# A nanobody against an ArnR1-like winged helix-turn-helix protein

The surface covered by the nanobody consisted mostly of loops and short strands, edged by helix, with nonpolar side chains lying among charged ones. It belonged to an ArnR1-like winged helix-turn-helix domain-containing protein from unclassified Nitrososphaerota.

Target sequence: MLEGKLGALEIFESILVNLSGGPVRRTHLTHKANLDSRLATKHIGTLIELGLVTKLAREGSYFIATGKGRDFLEQYYELVKLVNSNRTVIID

Starting nanobody: QVQLQESGGGLVQAGGSLRLSCAASGSDISKGPTTWYRQAPGKQREWVATMPSETDFLYASSVEGRFTLSRDNAKNTVYLQMNSLKPEDTAVYYCNLMDDNDVYWGQGTQVTVSS

All structures and binding effects described here were computed, and none was measured. Numbering runs sequentially along each chain, without an antibody scheme. In each round, a script made one substitution in the template, the best nanobody so far.

## Round 1: Asn101Asp

Asn101Asp put a charge on a CDR3 residue that only grazed the target's Arg25. Put simply, the nanobody was predicted to stick about as tightly as before, and the template stayed. The aspartate also only grazed Arg25, probably too lightly for the opposite charges to help.

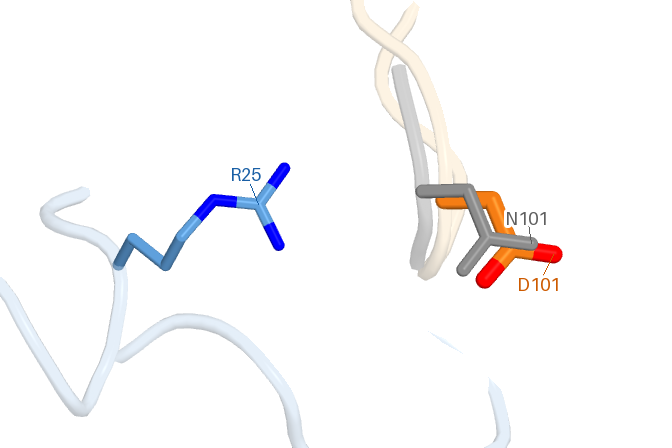
Asn101Asp beside the target's Arg25, with the old side chain gray, the new one orange and the target residue blue. Each close-up shows one of several predicted models, with close polar atoms joined by dashes; the text counts only contacts that most of the models share.

## Round 2: Ser30Asp

Ser30Asp replaced a CDR1 serine that brushed the target's Arg58. The predicted effect on binding was unfavorable. The aspartate found no steady partner, and the nanobody's Pro33 lost the target's Ala57, although its Thr50 gained the target's Pro23. The charge may have unsettled CDR1.

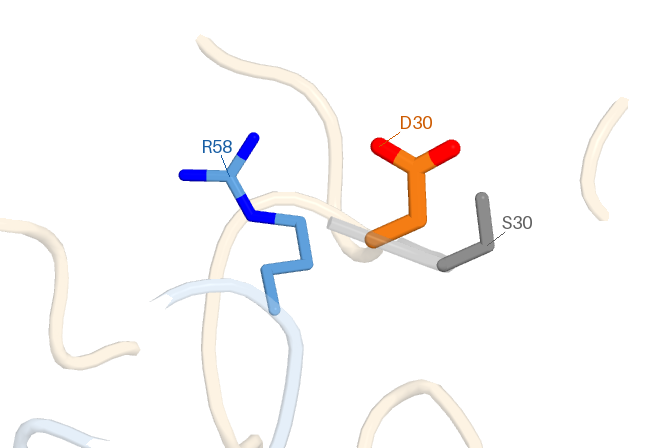
Ser30Asp with the target's Arg58.

## Round 3: Met98Ile

Met98Ile altered a CDR3 residue resting against the target's Pro23 and Tyr62. The computed consequence was much worse binding. Isoleucine kept both partners, and the nanobody's Thr35 also reached Pro23, so the contacts alone did not explain the loss. Perhaps a branched side chain fitted less well than flexible methionine.

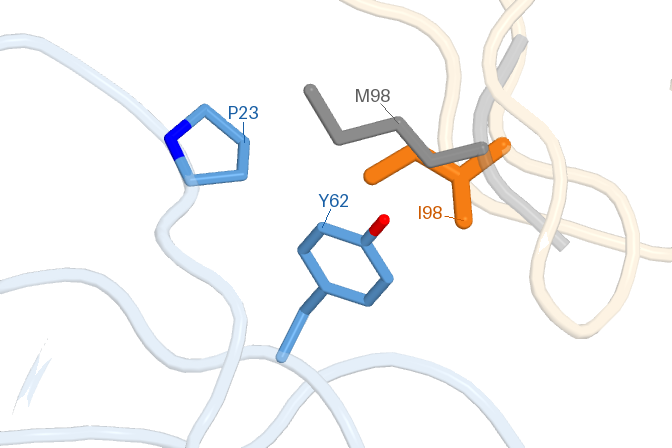
Met98Ile with the target's Pro23 and Tyr62.

## Round 4: Asp100Glu

In CDR3, Asp100 hydrogen-bonded to the target's Ser61 and Glu59 backbone, and through its own backbone to the target's Arg25, while sitting near Glu59's like charge. Consider Asp100Glu, which tended to worsen predicted binding. Glutamate kept the Arg25 bond but lost those to Glu59 and Ser61, apparently retaining the repulsion with less to offset it.

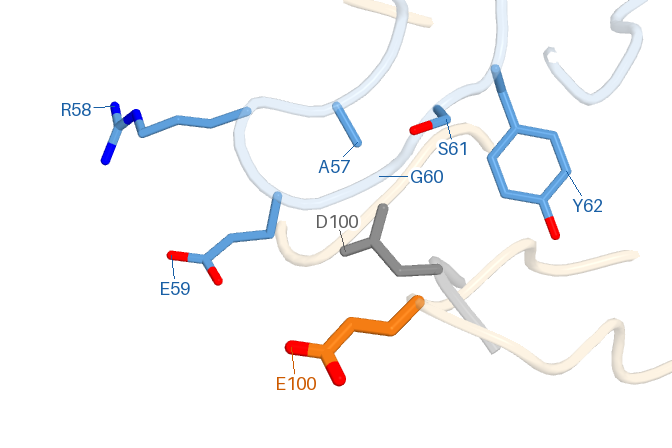
Asp100Glu with the target's loop from Ala57 to Tyr62.

## Round 5: Asp102Ile

Asp102Ile removed a CDR3 charge in glancing contact with the target's Arg25 and Tyr62. In short, the nanobody was predicted to stick far less tightly. It adopted a different pose, in which isoleucine had no lasting target contact. The aspartate may have helped shape or orient CDR3.

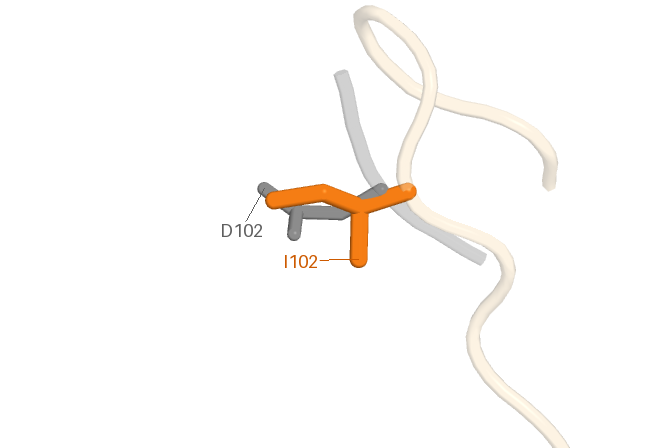
Asp102Ile, with the old nanobody laid onto the new pose and no target residue near enough to draw.

## Round 6: Asp99Gly

Asp99Gly took the side chain from a CDR3 residue whose backbone hydrogen-bonded to the target's Tyr62. For binding, the prediction was unfavorable. That bond survived, leaving no obvious explanation in the contacts, though glycine may have made the loop costlier to order.

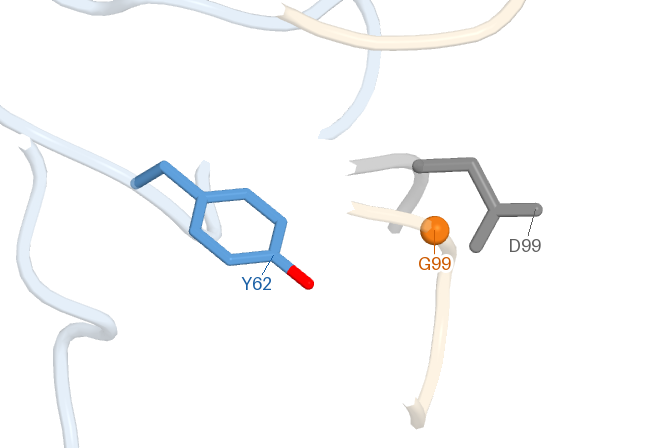
Asp99Gly with the target's Tyr62.

## Round 7: Leu58Trp

Leu58Trp enlarged a CDR2 side chain lying against the target's Ile64. Here the consequence was a steep fall in predicted binding. The nanobody could no longer be placed reliably, suggesting that the indole was too bulky for the space leucine had filled.

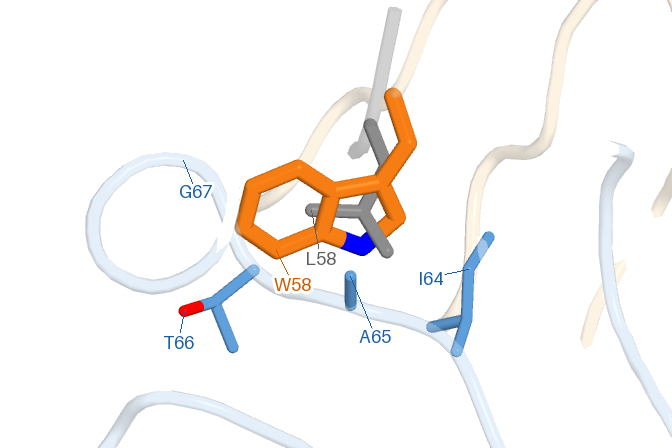
Leu58Trp with the target's Ile64, Ala65, Thr66 and Gly67.

## Round 8: Asp100Phe

Consider Asp100Phe, which put an aromatic ring in place of the aspartate bonded to the target's Arg25, Glu59 and Ser61. It left predicted binding about the same, and the template was kept. Phenylalanine leaned on Glu59 without those hydrogen bonds. Elsewhere, the nanobody's Thr35 met the target's Pro23, and its Ser53 touched the target's Ala57 and formed a backbone-to-backbone hydrogen bond with neighboring Leu56. These gains and the relief of repulsion plausibly balanced the losses.

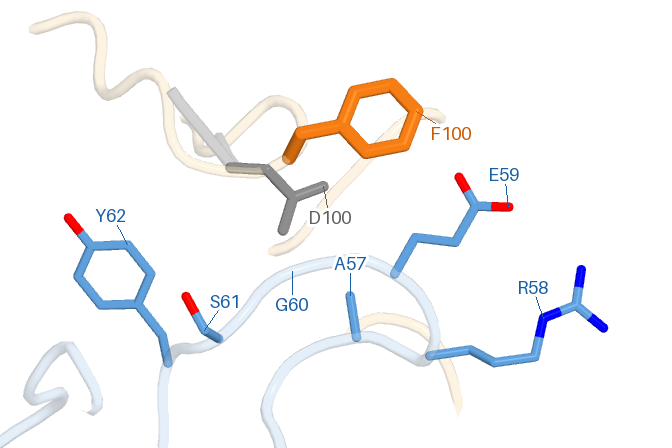
Asp100Phe with the target's loop from Ala57 to Tyr62.

## Round 9: Asp100Gly

Asp100Gly removed the side chain altogether from the same position facing the target's Arg25, Glu59 and Ser61. Put simply, the nanobody was predicted to stick more tightly, and this became the template. Glycine only skimmed the target's Glu59, Gly60 and Tyr62, while the nanobody's Thr35 and Ser53 gained the same contacts as with phenylalanine. Both substitutions removed the charge, so glycine's advantage probably lay in its small size or backbone freedom.

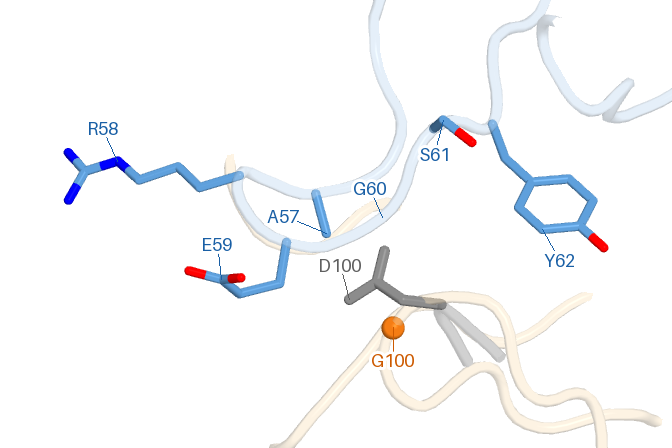
Asp100Gly with the target's loop from Ala57 to Tyr62.

## Round 10: Thr50His

On the template now carrying Gly100, Thr50His changed a CDR2 residue touching the target's Leu56. The computed effect on binding was strongly unfavorable. No dependable pose emerged, possibly because the larger, polar ring could not be accommodated against this nonpolar patch.

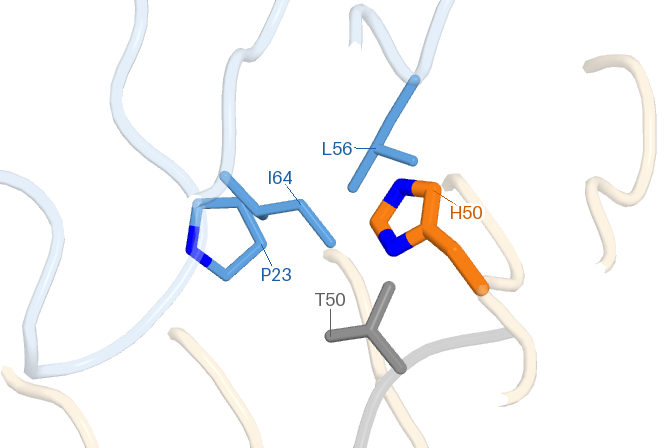
Thr50His with the target's Pro23, Leu56 and Ile64.

## Round 11: Pro52Leu

Pro52Leu replaced another CDR2 residue seated on the target's Leu56. Its modelled consequence was far weaker binding. Leucine still reached Leu56, but the pose shifted: the nanobody's Thr50 lost that residue, and its Ser53 lost both the backbone pairing and the contact with the target's Ala57. Proline's rigidity had probably held CDR2 in register.

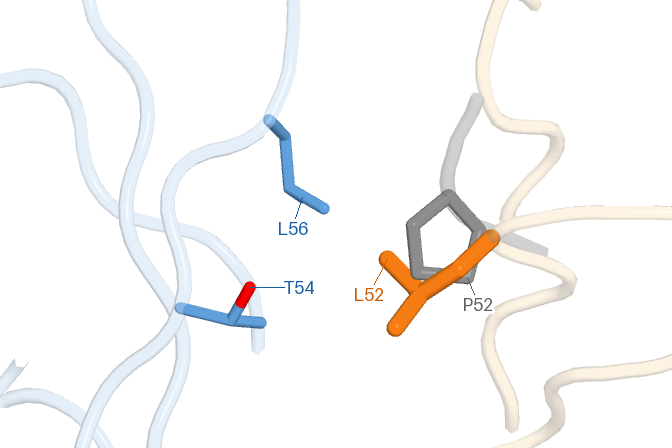
Pro52Leu with the target's Thr54 and Leu56.

## Round 12: Met98Gln

In this template, the nanobody's Met98 nestled among the target's Pro23, Leu56 and Tyr62. Take Met98Gln, which greatly worsened predicted binding. The complex had no convincing arrangement. Glutamine has roughly methionine's reach, so its polar amide was the likely problem among these hydrophobic neighbors.

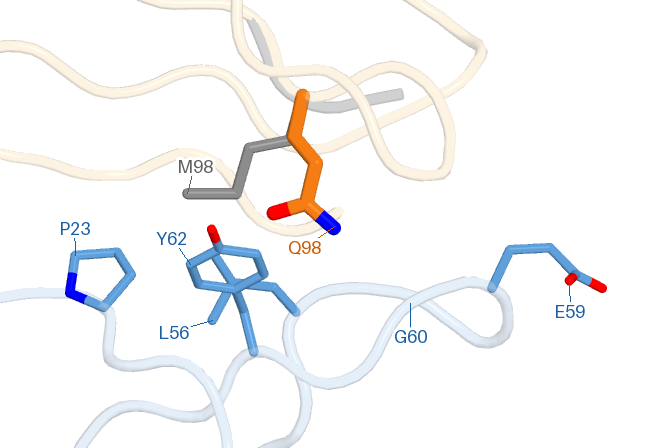
Met98Gln laid onto the earlier design's pose, with the target's Pro23, Leu56, Glu59, Gly60 and Tyr62.

## Round 13: Gly32Arg

Gly32Arg added a long, positive side chain at a CDR1 position without a steady target contact. In plain terms, the nanobody was predicted to hold on more tightly, and Arg32 joined Gly100 in the template. Arginine had no consistent partner either. The nanobody's Ser53 gained a further hydrogen bond to the target's Leu56 backbone, while its Asp99 came near the like-charged Glu59 of the target. The benefit may have been indirect, through loop shape or overall charge, but the contacts did not settle it.

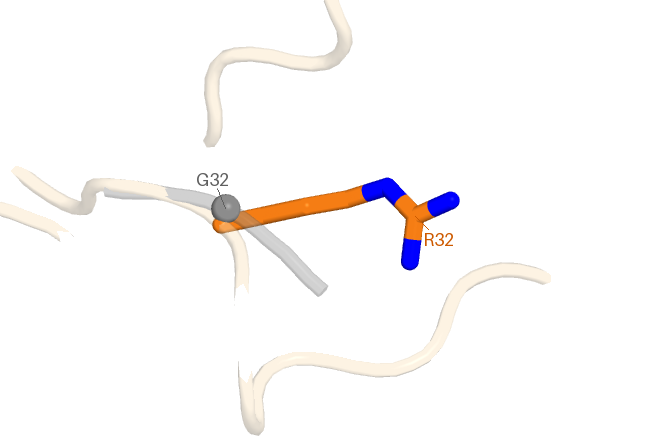
Gly32Arg, with no target residue near enough to draw.

## Round 14: Met98Thr

Met98Thr shortened the side chain spanning the target's Pro23, Leu56 and Tyr62. The prediction for binding was highly unfavorable. Threonine held no stable target contact, and the nanobody also lost Thr35's contact with Pro23, Ser53's backbone pairing with Leu56, and framework Trp47's contact with the target's Arg70. Together with isoleucine and glutamine, this suggested a need for a long, unbranched, nonpolar side chain.

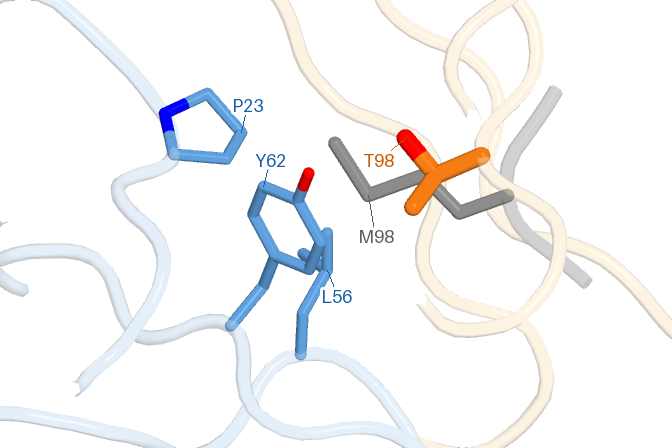
Met98Thr with the target's Pro23, Leu56 and Tyr62.

## Round 15: Pro33Trp

Pro33Trp exchanged the CDR1 proline lying on the target's Leu56 and Ala57 for a large aromatic. The consequence was a sharp drop in computed binding. Tryptophan spread across the target's Pro23, Thr54 to Leu56, and Tyr62 to Ile64, but Leu56 lost its packing with the nanobody's Thr50 and Pro52 and its backbone pairing with Ser53. The nanobody's Arg32 also approached the target's positive Arg58. The indole seemed to make its contacts by displacing CDR2.

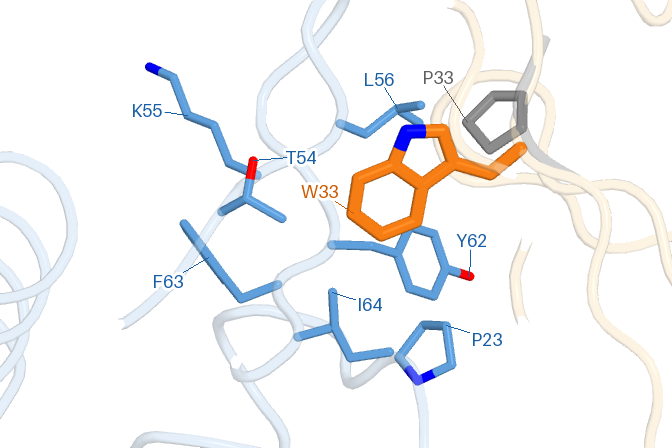
Pro33Trp with the target's Pro23, Thr54 to Leu56, and Tyr62 to Ile64.

## Round 16: Leu58Asp

The nanobody's Leu58 now lay against the target's Ile64 and Thr66. Consider Leu58Asp, which was predicted to worsen binding severely. No reliable pose was found, presumably because a carboxylate is costly to bury against isoleucine. With tryptophan also faring badly, both size and hydrophobicity appeared to matter.

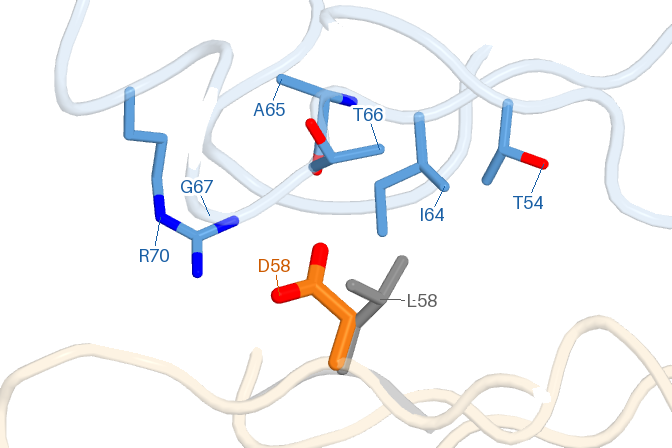
Leu58Asp laid onto the earlier design's pose, with the target's Thr54, Ile64 to Gly67, and Arg70.

## The final design and what the predictions favor

The best design carried Asp100Gly and Gly32Arg. It was predicted to bind far better than the start, with a confidently modelled interface.

Final nanobody: QVQLQESGGGLVQAGGSLRLSCAASGSDISKRPTTWYRQAPGKQREWVATMPSETDFLYASSVEGRFTLSRDNAKNTVYLQMNSLKPEDTAVYYCNLMDGNDVYWGQGTQVTVSS

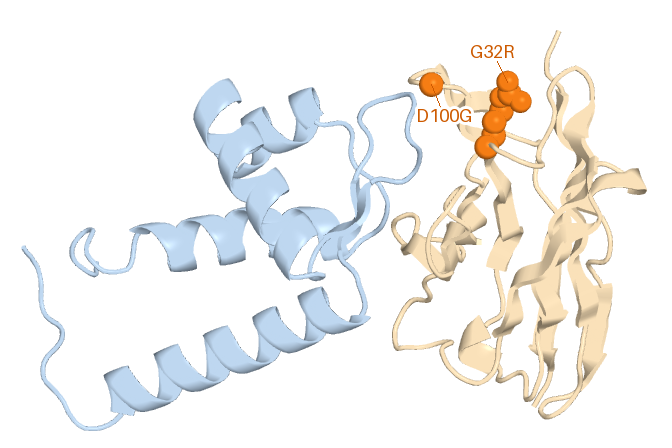
The whole final complex, with the target pale blue, the nanobody pale orange, and side chains that differ from the start as orange spheres.

The predictions favored a snug, largely nonpolar cover over the target's Pro23, Leu56, Tyr62 and Ile64. On the nanobody, that meant flexible methionine at 98, medium-sized leucine at 58, compact threonine at 50, and prolines at 33 and 52. Its Trp47 spanned the target's Gly21, Gly22, Ile64 and Arg70, and its Ser53 and Tyr59 hydrogen-bonded to the target's Leu56 and Arg70 respectively, though these nanobody positions were never varied.

Around that core, the predictions favored glycine at nanobody position 100, facing the target's Glu59, along with arginine at 32 and the original Ser30, Asp99 and Asp102. They disfavored a longer acid at 100, branching or polarity at 98, negative charge at 58, and added bulk at 33, 50, 52 or 58, even when the larger side chain touched more of the target.